The target is a PIN domain-containing protein from Runella, or possibly one domain of it. The site is a mostly helical surface, rich in acidic residues, with hydrophobic side chains among them.

Target sequence: MGARYLIDTSGYSRYLDDRLSVESSEFMDSVLEDAPAMCFVVKIELRSFQGDVDREHTIADLVNSSRIIELTDDVIEKTIELRKKAKIKLPDAIIAATAIIHNLTLLSTNDSDFLKVPKLKYKSLNT

Starting nanobody (VHH): EVQLVESGGGVVQPGGSLRLSCVASRIISDLAYMAWYRQTPGNQRDWLATILRFVIKTYADSVKGRFTVSRDNAKNTVYLQMNSLRPEDTALYYCRDATNGYWGQGTLVTVSS

Modelled complex:
């Protein structure tokens, strides 16, 4: 189950902060049990957050238990395409392009940016 | 504000086992993100283990394989099972609500040689 999903930073942050609905948190539980994909951008953003010791260790485990997807030429080209078509920040464009190229469903709370991306399989964590 | 109460500490011989409990003293939402720490006099609290919901259990290297964190949501309780105890495990043990930053008062574990 988890291997079909790519989670963006907002999904992880809201999950860790207990700010998702019960239904979305339970869905995240099931995804995280099965080694979800993680874009390298998300790894950077999560590992850059400065928090309490328990938070930092939890983030390290989340990263280490995920399948990290590195940047590839086809993702780069898709990112360029997406940014020509829409005003989307570079990190979000890379994450969306990664999901499209790898045929993954993106989990996120950032509905406004991602719902407008063509061909993106998207599942909102906003319930 | 939640109040956390640890229990189950005591005196045990090396190689022994103890089970610590951490109970919320008020009606609260689910204890989603909970952690265990310990402290010896004059030192900072050392992180030991974290449990996020039922899925992610993370341990410090010093206790991995000997300590197990778990939870029982019906009782609003988080547990720390401590096996193969050593004298250096002697400390005051705290649970923490890692989401909101609240600490318990601690329960003393003494491992005497």
């Amino acid at each position: 189950m988890g291997a079909r999903y790519l989670i963006d930073t907002s999904g992880y942050s809201r999950y860790l902060d207990d700010r998702l609905s019960v239904e979305s948190s339970e869905f995240m539980d099931s995804v995280l049990e099965d080694a979800p994909a993680m874009c390298f951008v998300v790894k950077i953003e999560l590992r850059s957050f400065q928090g309490d010791v328990d938070r930092e260790h939890t983030i390290a485990d989340l990263v280490n238990s995920s399948r990290i997807i590195e940047l590839t030429d086809d993702v780069i080209e898709k990112t360029i395409e997406l940014r020509k078509k829409a005003k989307i920040k570079l990190p979000d464009a890379i994450i969306a392009a990664t999901a499209i190229i790898h045929n993954l469903t993106l989990l996120s709370t950032n509905d406004s940016d991602f719902l407008k991306v063509p061909k993106l399989k998207y599942k909102s964590l906003n319930t | 504000e939640v109040q956390l109460v640890e229990s189950g500490g005591g005196v045990v011989q090396p190689g022994g086992s103890l089970r610590l409990s951490c109970v919320a003293s008020r009606i609260i939402s689910d204890l989603a993100y909970m952690a265990w720490y310990r402290q010896t006099p004059g030192n900072q609290r050392d992180w030991l283990a974290t449990i996020l919901r039922f899925v992610i259990k993370t341990y410090a290297d010093s206790v991995k394989g000997r300590f197990t964190v778990s939870r029982d949501n019906a009782k609003n309780t988080v547990y720390l099972q401590m096996n193969s105890l050593r004298p250096e495990d002697t400390a005051l043990y705290y649970c923490r609500d890692a989401t909101n930053g609240y600490w318990g008062q601690g329960t003393l574990v003494t491992v005497s040689s």

All structures and outcomes here are computed predictions, and none has been tested experimentally. Numbering runs sequentially along each chain and follows no antibody scheme. Mutations are always in the binder, and each candidate is compared with the parent sequence, the best design so far.

In the starting complex, target Asp54 lies against binder Ala35, Tyr37 and Trp47, while binder Arg96 forms salt bridges with it and with target Asp52. Binder Tyr33, in CDR1, hydrogen-bonds to target Thr58 and the nearby backbone. CDR2 meets target residues including Tyr15, Asp29 and Leu62.

The first candidate combines Y33W, T50A and V55L, and is far less likely to bind, by the model. It has no reliable pose. In the parent sequence, binder Thr50 grazes target Asp54 and Thr58, and binder Val55 rests on target Asp29, Leu32 and Glu33. Tryptophan is larger than tyrosine and lacks its hydroxyl, which may matter, but the three mutations cannot be judged separately.

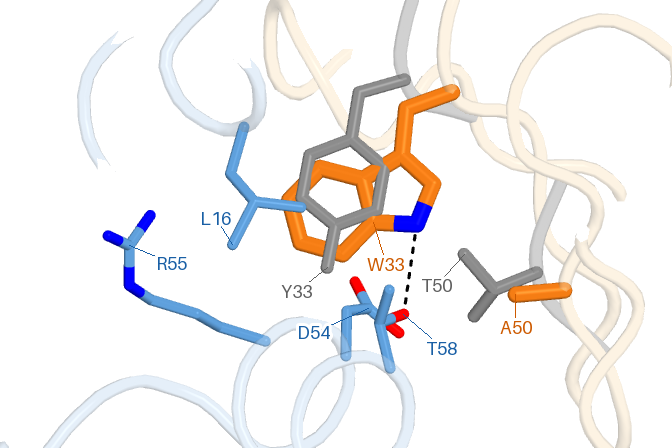
Y33W and T50A are shown with old side chains in gray, new ones in orange, and target Leu16, Asp54, Arg55 and Thr58 in blue. Each close-up shows one of several predicted models, with close polar atoms joined by dashes; the text goes by what most predictions agree on, which may be fewer bonds.

The CDR1 mutation I28D is predicted to stabilize the complex greatly, and it joins the parent sequence. Neither side chain keeps a contact with the target, so direct interactions do not explain the gain. Elsewhere, binder Tyr33 loses its hydrogen bonds to the target backbone and meets target Leu16, whose backbone now hydrogen-bonds to binder Thr99. Binder Ile56 reaches target Asp61, and binder Thr58 leaves target His57. The aspartate may act indirectly, through the shape of the loop.

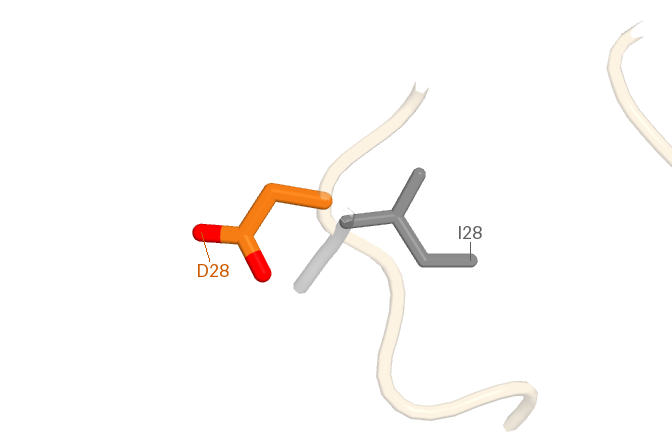
I28D is shown with no target residue near enough to draw.

Together, L52M and V55L in CDR2 are predicted to destabilize the complex severely. The model can no longer place the binder with confidence. Previously, binder Leu52 lay against target Tyr15 and Leu16, and binder Val55 against target Asp29 and Leu32. Both replacements are hydrophobic but reach farther, so shape may be the difficulty.

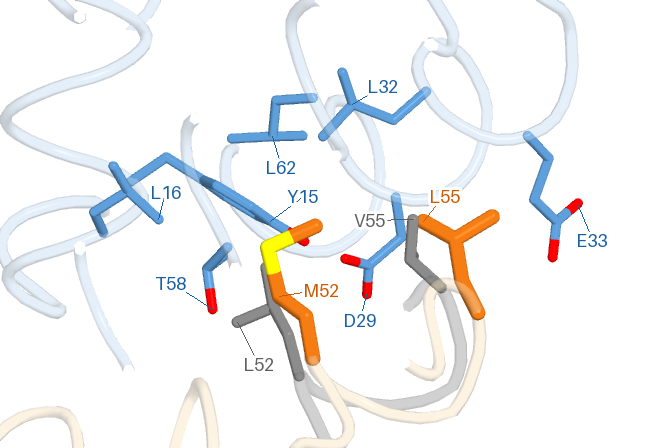
L52M and V55L appear among target residues including Tyr15, Leu16, Asp29 and Leu32.

With A32P, T58V and A98V, the model finds binding much less likely. No dependable pose emerges. In the parent sequence, binder Ala32 has no lasting contact, binder Thr58 leans on target Asp61, and binder Ala98 just brushes target Asp54. These modest contacts do not account for so large a loss.

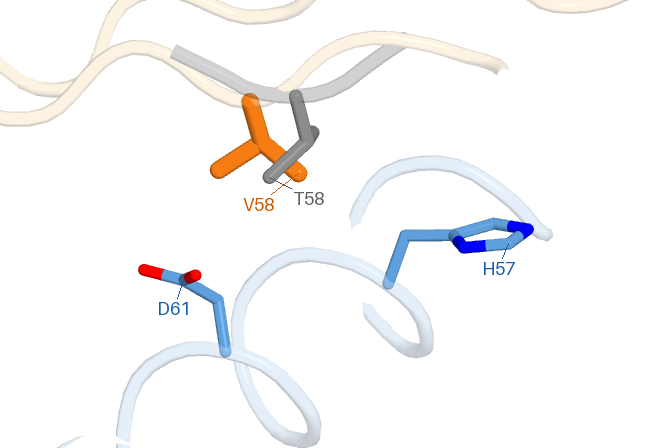
T58V is shown beside target His57 and Asp61.

The CDR2 pair I56S and T58N also makes binding far less likely, by the model. Binder Ile56 had covered target Asp61 and Leu62, with binder Thr58 against the same aspartate, and now the binder's placement is uncertain. A small, polar serine plausibly leaves the target leucine uncovered, though the asparagine may contribute to the loss.

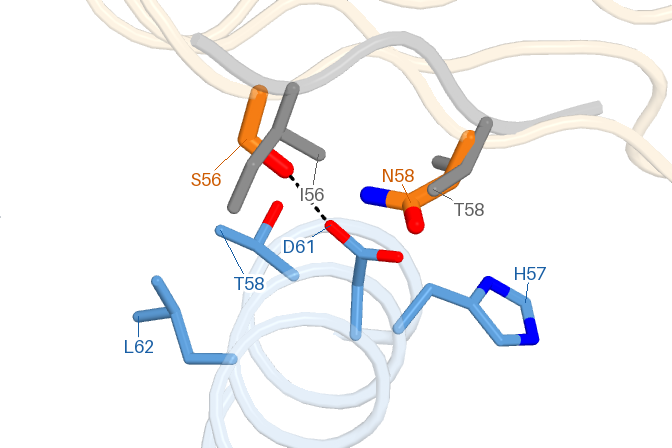
I56S and T58N are drawn with target His57, Thr58, Asp61 and Leu62.

For R53I with A98G, the prediction is a strongly destabilized complex, with no well-defined pose. Binder Arg53 had lain along target Tyr15 and Ser25 and formed a salt bridge with target Asp29, which isoleucine cannot do. Glycine also removes the methyl group near target Asp54 and may loosen CDR3. Either change could be costly.

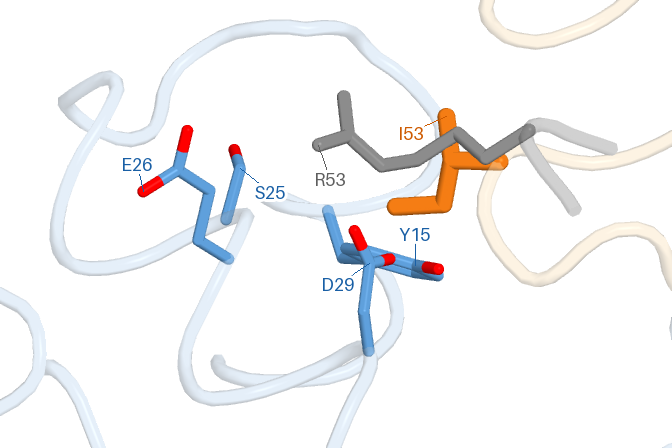
R53I is laid onto the earlier design's pose, beside target Tyr15, Ser25, Glu26 and Asp29.

A candidate carrying D30N and T99I is about as likely to bind as before, by the model, and the parent sequence stays. Binder Asp30 had sat close to the like charge of target Asp18, whereas asparagine hydrogen-bonds to it. Binder Ile99 still touches target Asp17 but loses threonine's hydrogen bond to the backbone of target Leu16. A gain and a loss may be cancelling.

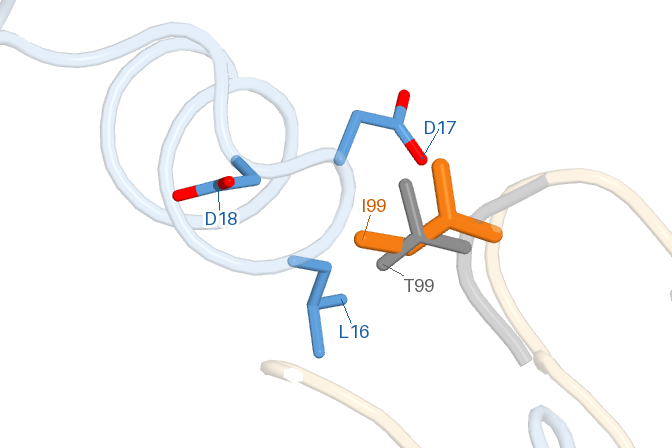
T99I is shown with target Leu16, Asp17 and Asp18.

On its own, A32P is predicted to destabilize the complex. The proline in CDR1 rests against target Asp18, where alanine had no lasting contact, but binder Leu52 and Thr99 both lose their interactions with target Leu16. Proline restricts the backbone, so its new contact may come at the expense of fit elsewhere.

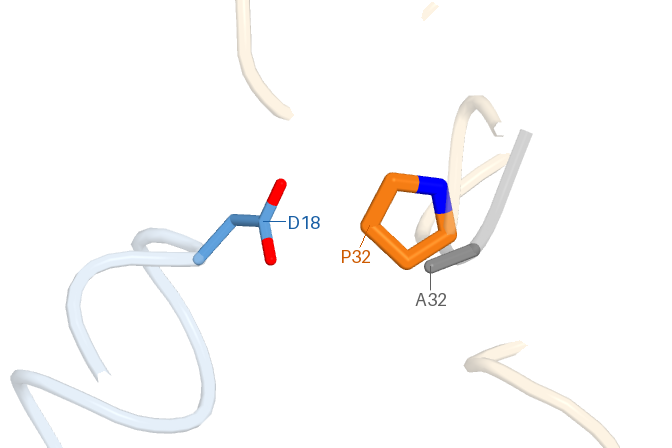
A32P is shown next to target Asp18.

T99I alone lowers the modelled likelihood of binding. Again the CDR3 side chain stays against target Asp17 while the hydrogen bond to the backbone of target Leu16 disappears. In this parent sequence, the threonine hydroxyl seems worth more than extra hydrophobic bulk.

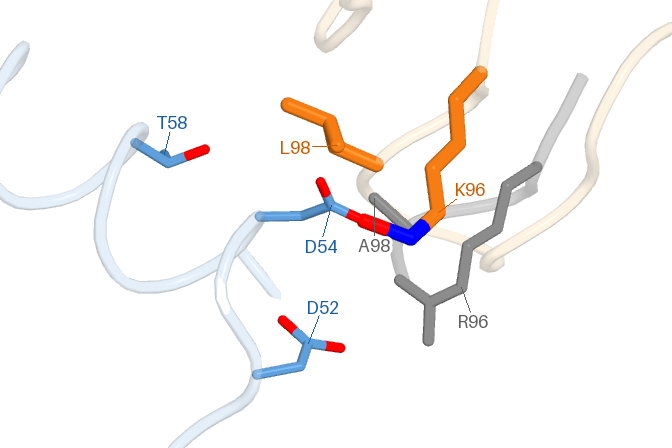
R96K and A98L are drawn with target Asp52, Asp54 and Thr58.



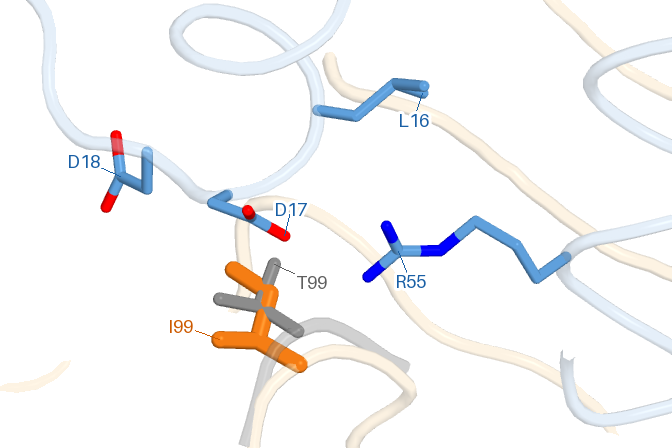
T99I appears with target Leu16, Asp17, Asp18 and Arg55.

Between those two single mutations comes a candidate with I56T, R96K and A98L, which is predicted to destabilize the complex greatly and yields no trustworthy pose. Lysine keeps the charge of binder Arg96 but lacks the broad guanidinium group that bridges target Asp52 and Asp54. Threonine offers target Leu62 less hydrophobic surface, and leucine may crowd target Asp54. The individual effects remain unresolved.

Combining A32P, L52V and T99I is predicted to stabilize the complex, and all three enter the parent sequence. Binder Val52 keeps the contacts with target Tyr15 and Leu16, while binder Pro32 meets target Asp18 and binder Ile99 meets target Asp17. Binder Tyr33 regains its hydrogen bond to the backbone of target Asp54. Two of these mutations were unfavorable singly, so those results did not forecast the combination. Perhaps the shorter valine accommodates the proline, but no candidate isolates it.

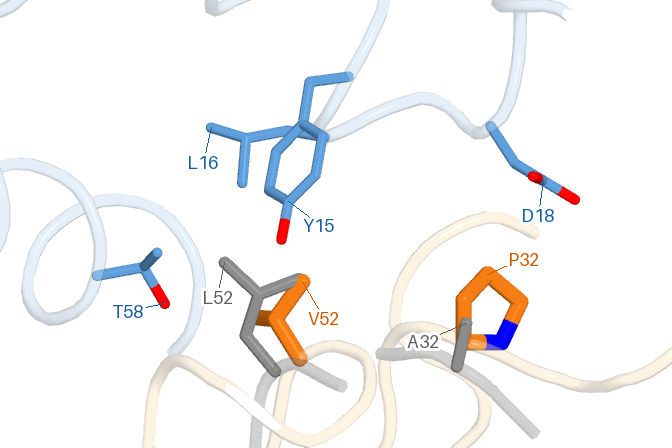
L52V and A32P are shown with target Tyr15, Leu16, Asp18 and Thr58.

Y33E leaves the nanobody far less likely to bind, by the model. The tyrosine had touched target Leu16, Arg55 and Thr58, with hydrogen bonds to target Thr58 and the backbone of target Asp54. Glutamate gains a salt bridge to target Arg55 but brings negative charge close to target Asp54. The new ion pair apparently cannot repay the repulsion and the missing ring.

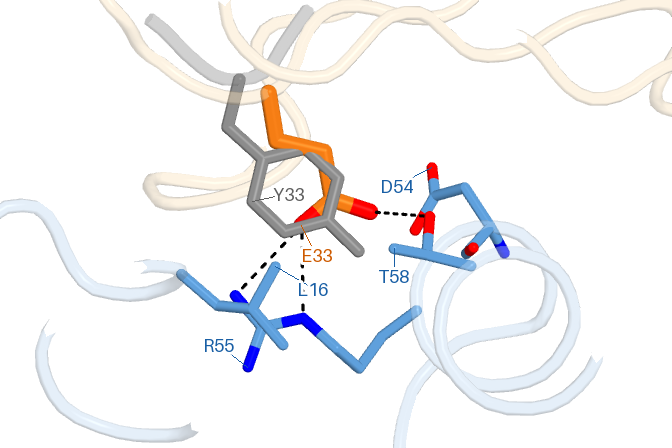
Y33E is drawn amid target Leu16, Asp54, Arg55 and Thr58.

The pair T58V and A98V is predicted to stabilize the complex, and both are carried forward. Binder Val58 keeps the contact with target Asp61 and adds target His57. Binder Val98 lies against target Asp54 and Arg55, where alanine hardly reached, so better filling of the interface is a plausible cause. The same pair fared very poorly when introduced with A32P. This candidate differs from that one only by L52V and T99I, which shows how much the background matters.

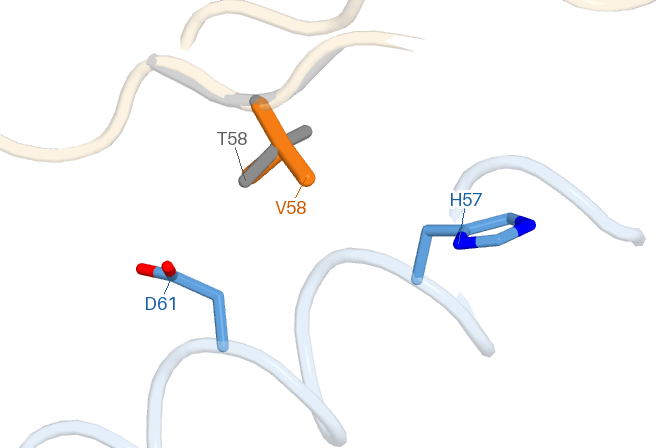
T58V appears alongside target His57 and Asp61.

With T50G in CDR2, predicted stability of the complex falls sharply, and the model settles on no clear pose. Binder Thr50 only skims target Asp54 and Thr58, so its contacts explain little. Glycine may leave a cavity or loosen the strand that supports the loop.

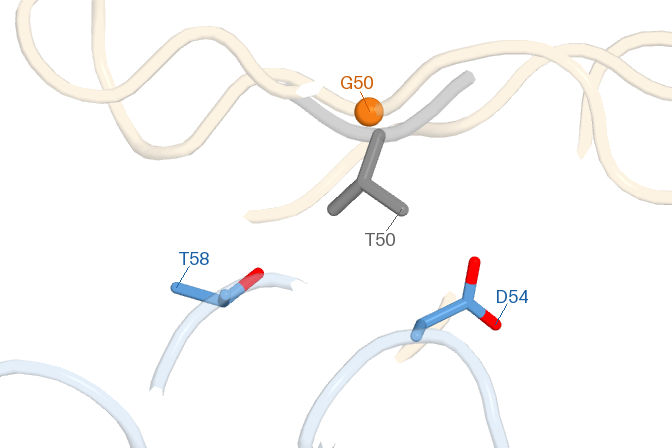
T50G is shown near target Asp54 and Thr58.

Y33L and R96H together make binding much less likely, by the model. Binder Leu33 touches only target Arg55, giving up target Leu16 and the hydrogen bond to target Thr58. Binder His96, shorter than arginine and mostly neutral, loses the salt bridges to target Asp52 and Asp54. Binder Ala35 and Tyr37 also stop packing against target Asp54, suggesting that the whole cluster loosens.

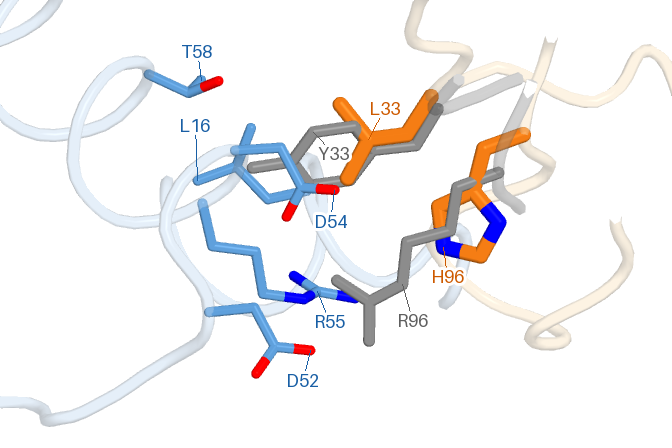
Y33L and R96H are drawn with target Leu16, Asp52, Asp54, Arg55 and Thr58.

V55Y with R96D is predicted to destabilize the complex severely, leaving no credible pose. Aspartate puts negative charge where binder Arg96 had paired with target Asp52 and Asp54, so repulsion is likely. Tyrosine may also be too large for valine's place against target Asp29, Leu32 and Glu33.

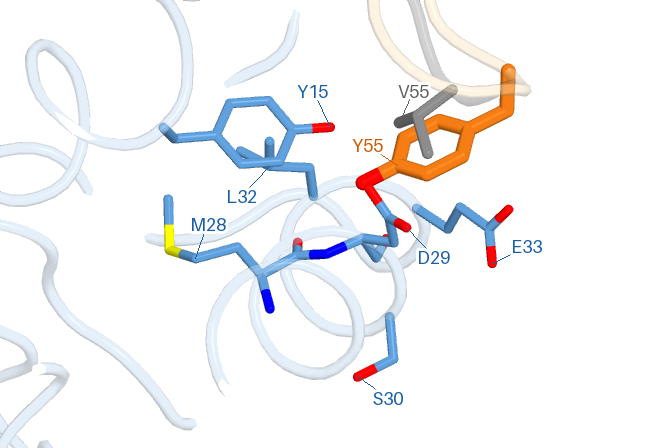
V55Y is laid onto the earlier design's pose, near target residues including Asp29, Leu32 and Glu33.

The best design overall carries I28D, A32P, L52V, T58V, A98V and T99I. By the model, it is far more likely to bind than the starting nanobody, and its interface is predicted with confidence.

Final sequence: EVQLVESGGGVVQPGGSLRLSCVASRIDSDLPYMAWYRQTPGNQRDWLATIVRFVIKVYADSVKGRFTVSRDNAKNTVYLQMNSLRPEDTALYYCRDVINGYWGQGTLVTVSS

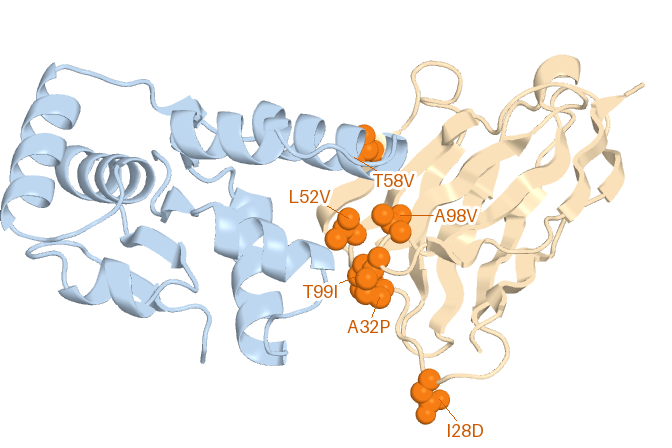
The whole final complex shows the target in pale blue and the binder in pale orange, with side chains that differ from the start as orange spheres.

The predictions favor a binder that meets this acidic site with arginines: binder Arg96 for target Asp52 and Asp54, and binder Arg53 for target Asp29, although neither was mutated alone. They favor tyrosine at binder position 33, supplying both a ring and a hydrogen bond, with framework Tyr37 and Trp47 against target Val53 and Asp54. Around this core, the preferred binder has compact, branched hydrophobic residues: valine at 52, 55, 58 and 98, and isoleucine at 56. Binder Asp28 and Thr50 are favored despite little or no contact, while binder Pro32 and Ile99 are favored only in combination. The predictions argue against negative charge near target Asp54, glycine at binder position 50 and, more tentatively, larger side chains at binder position 55 or small polar ones at 56.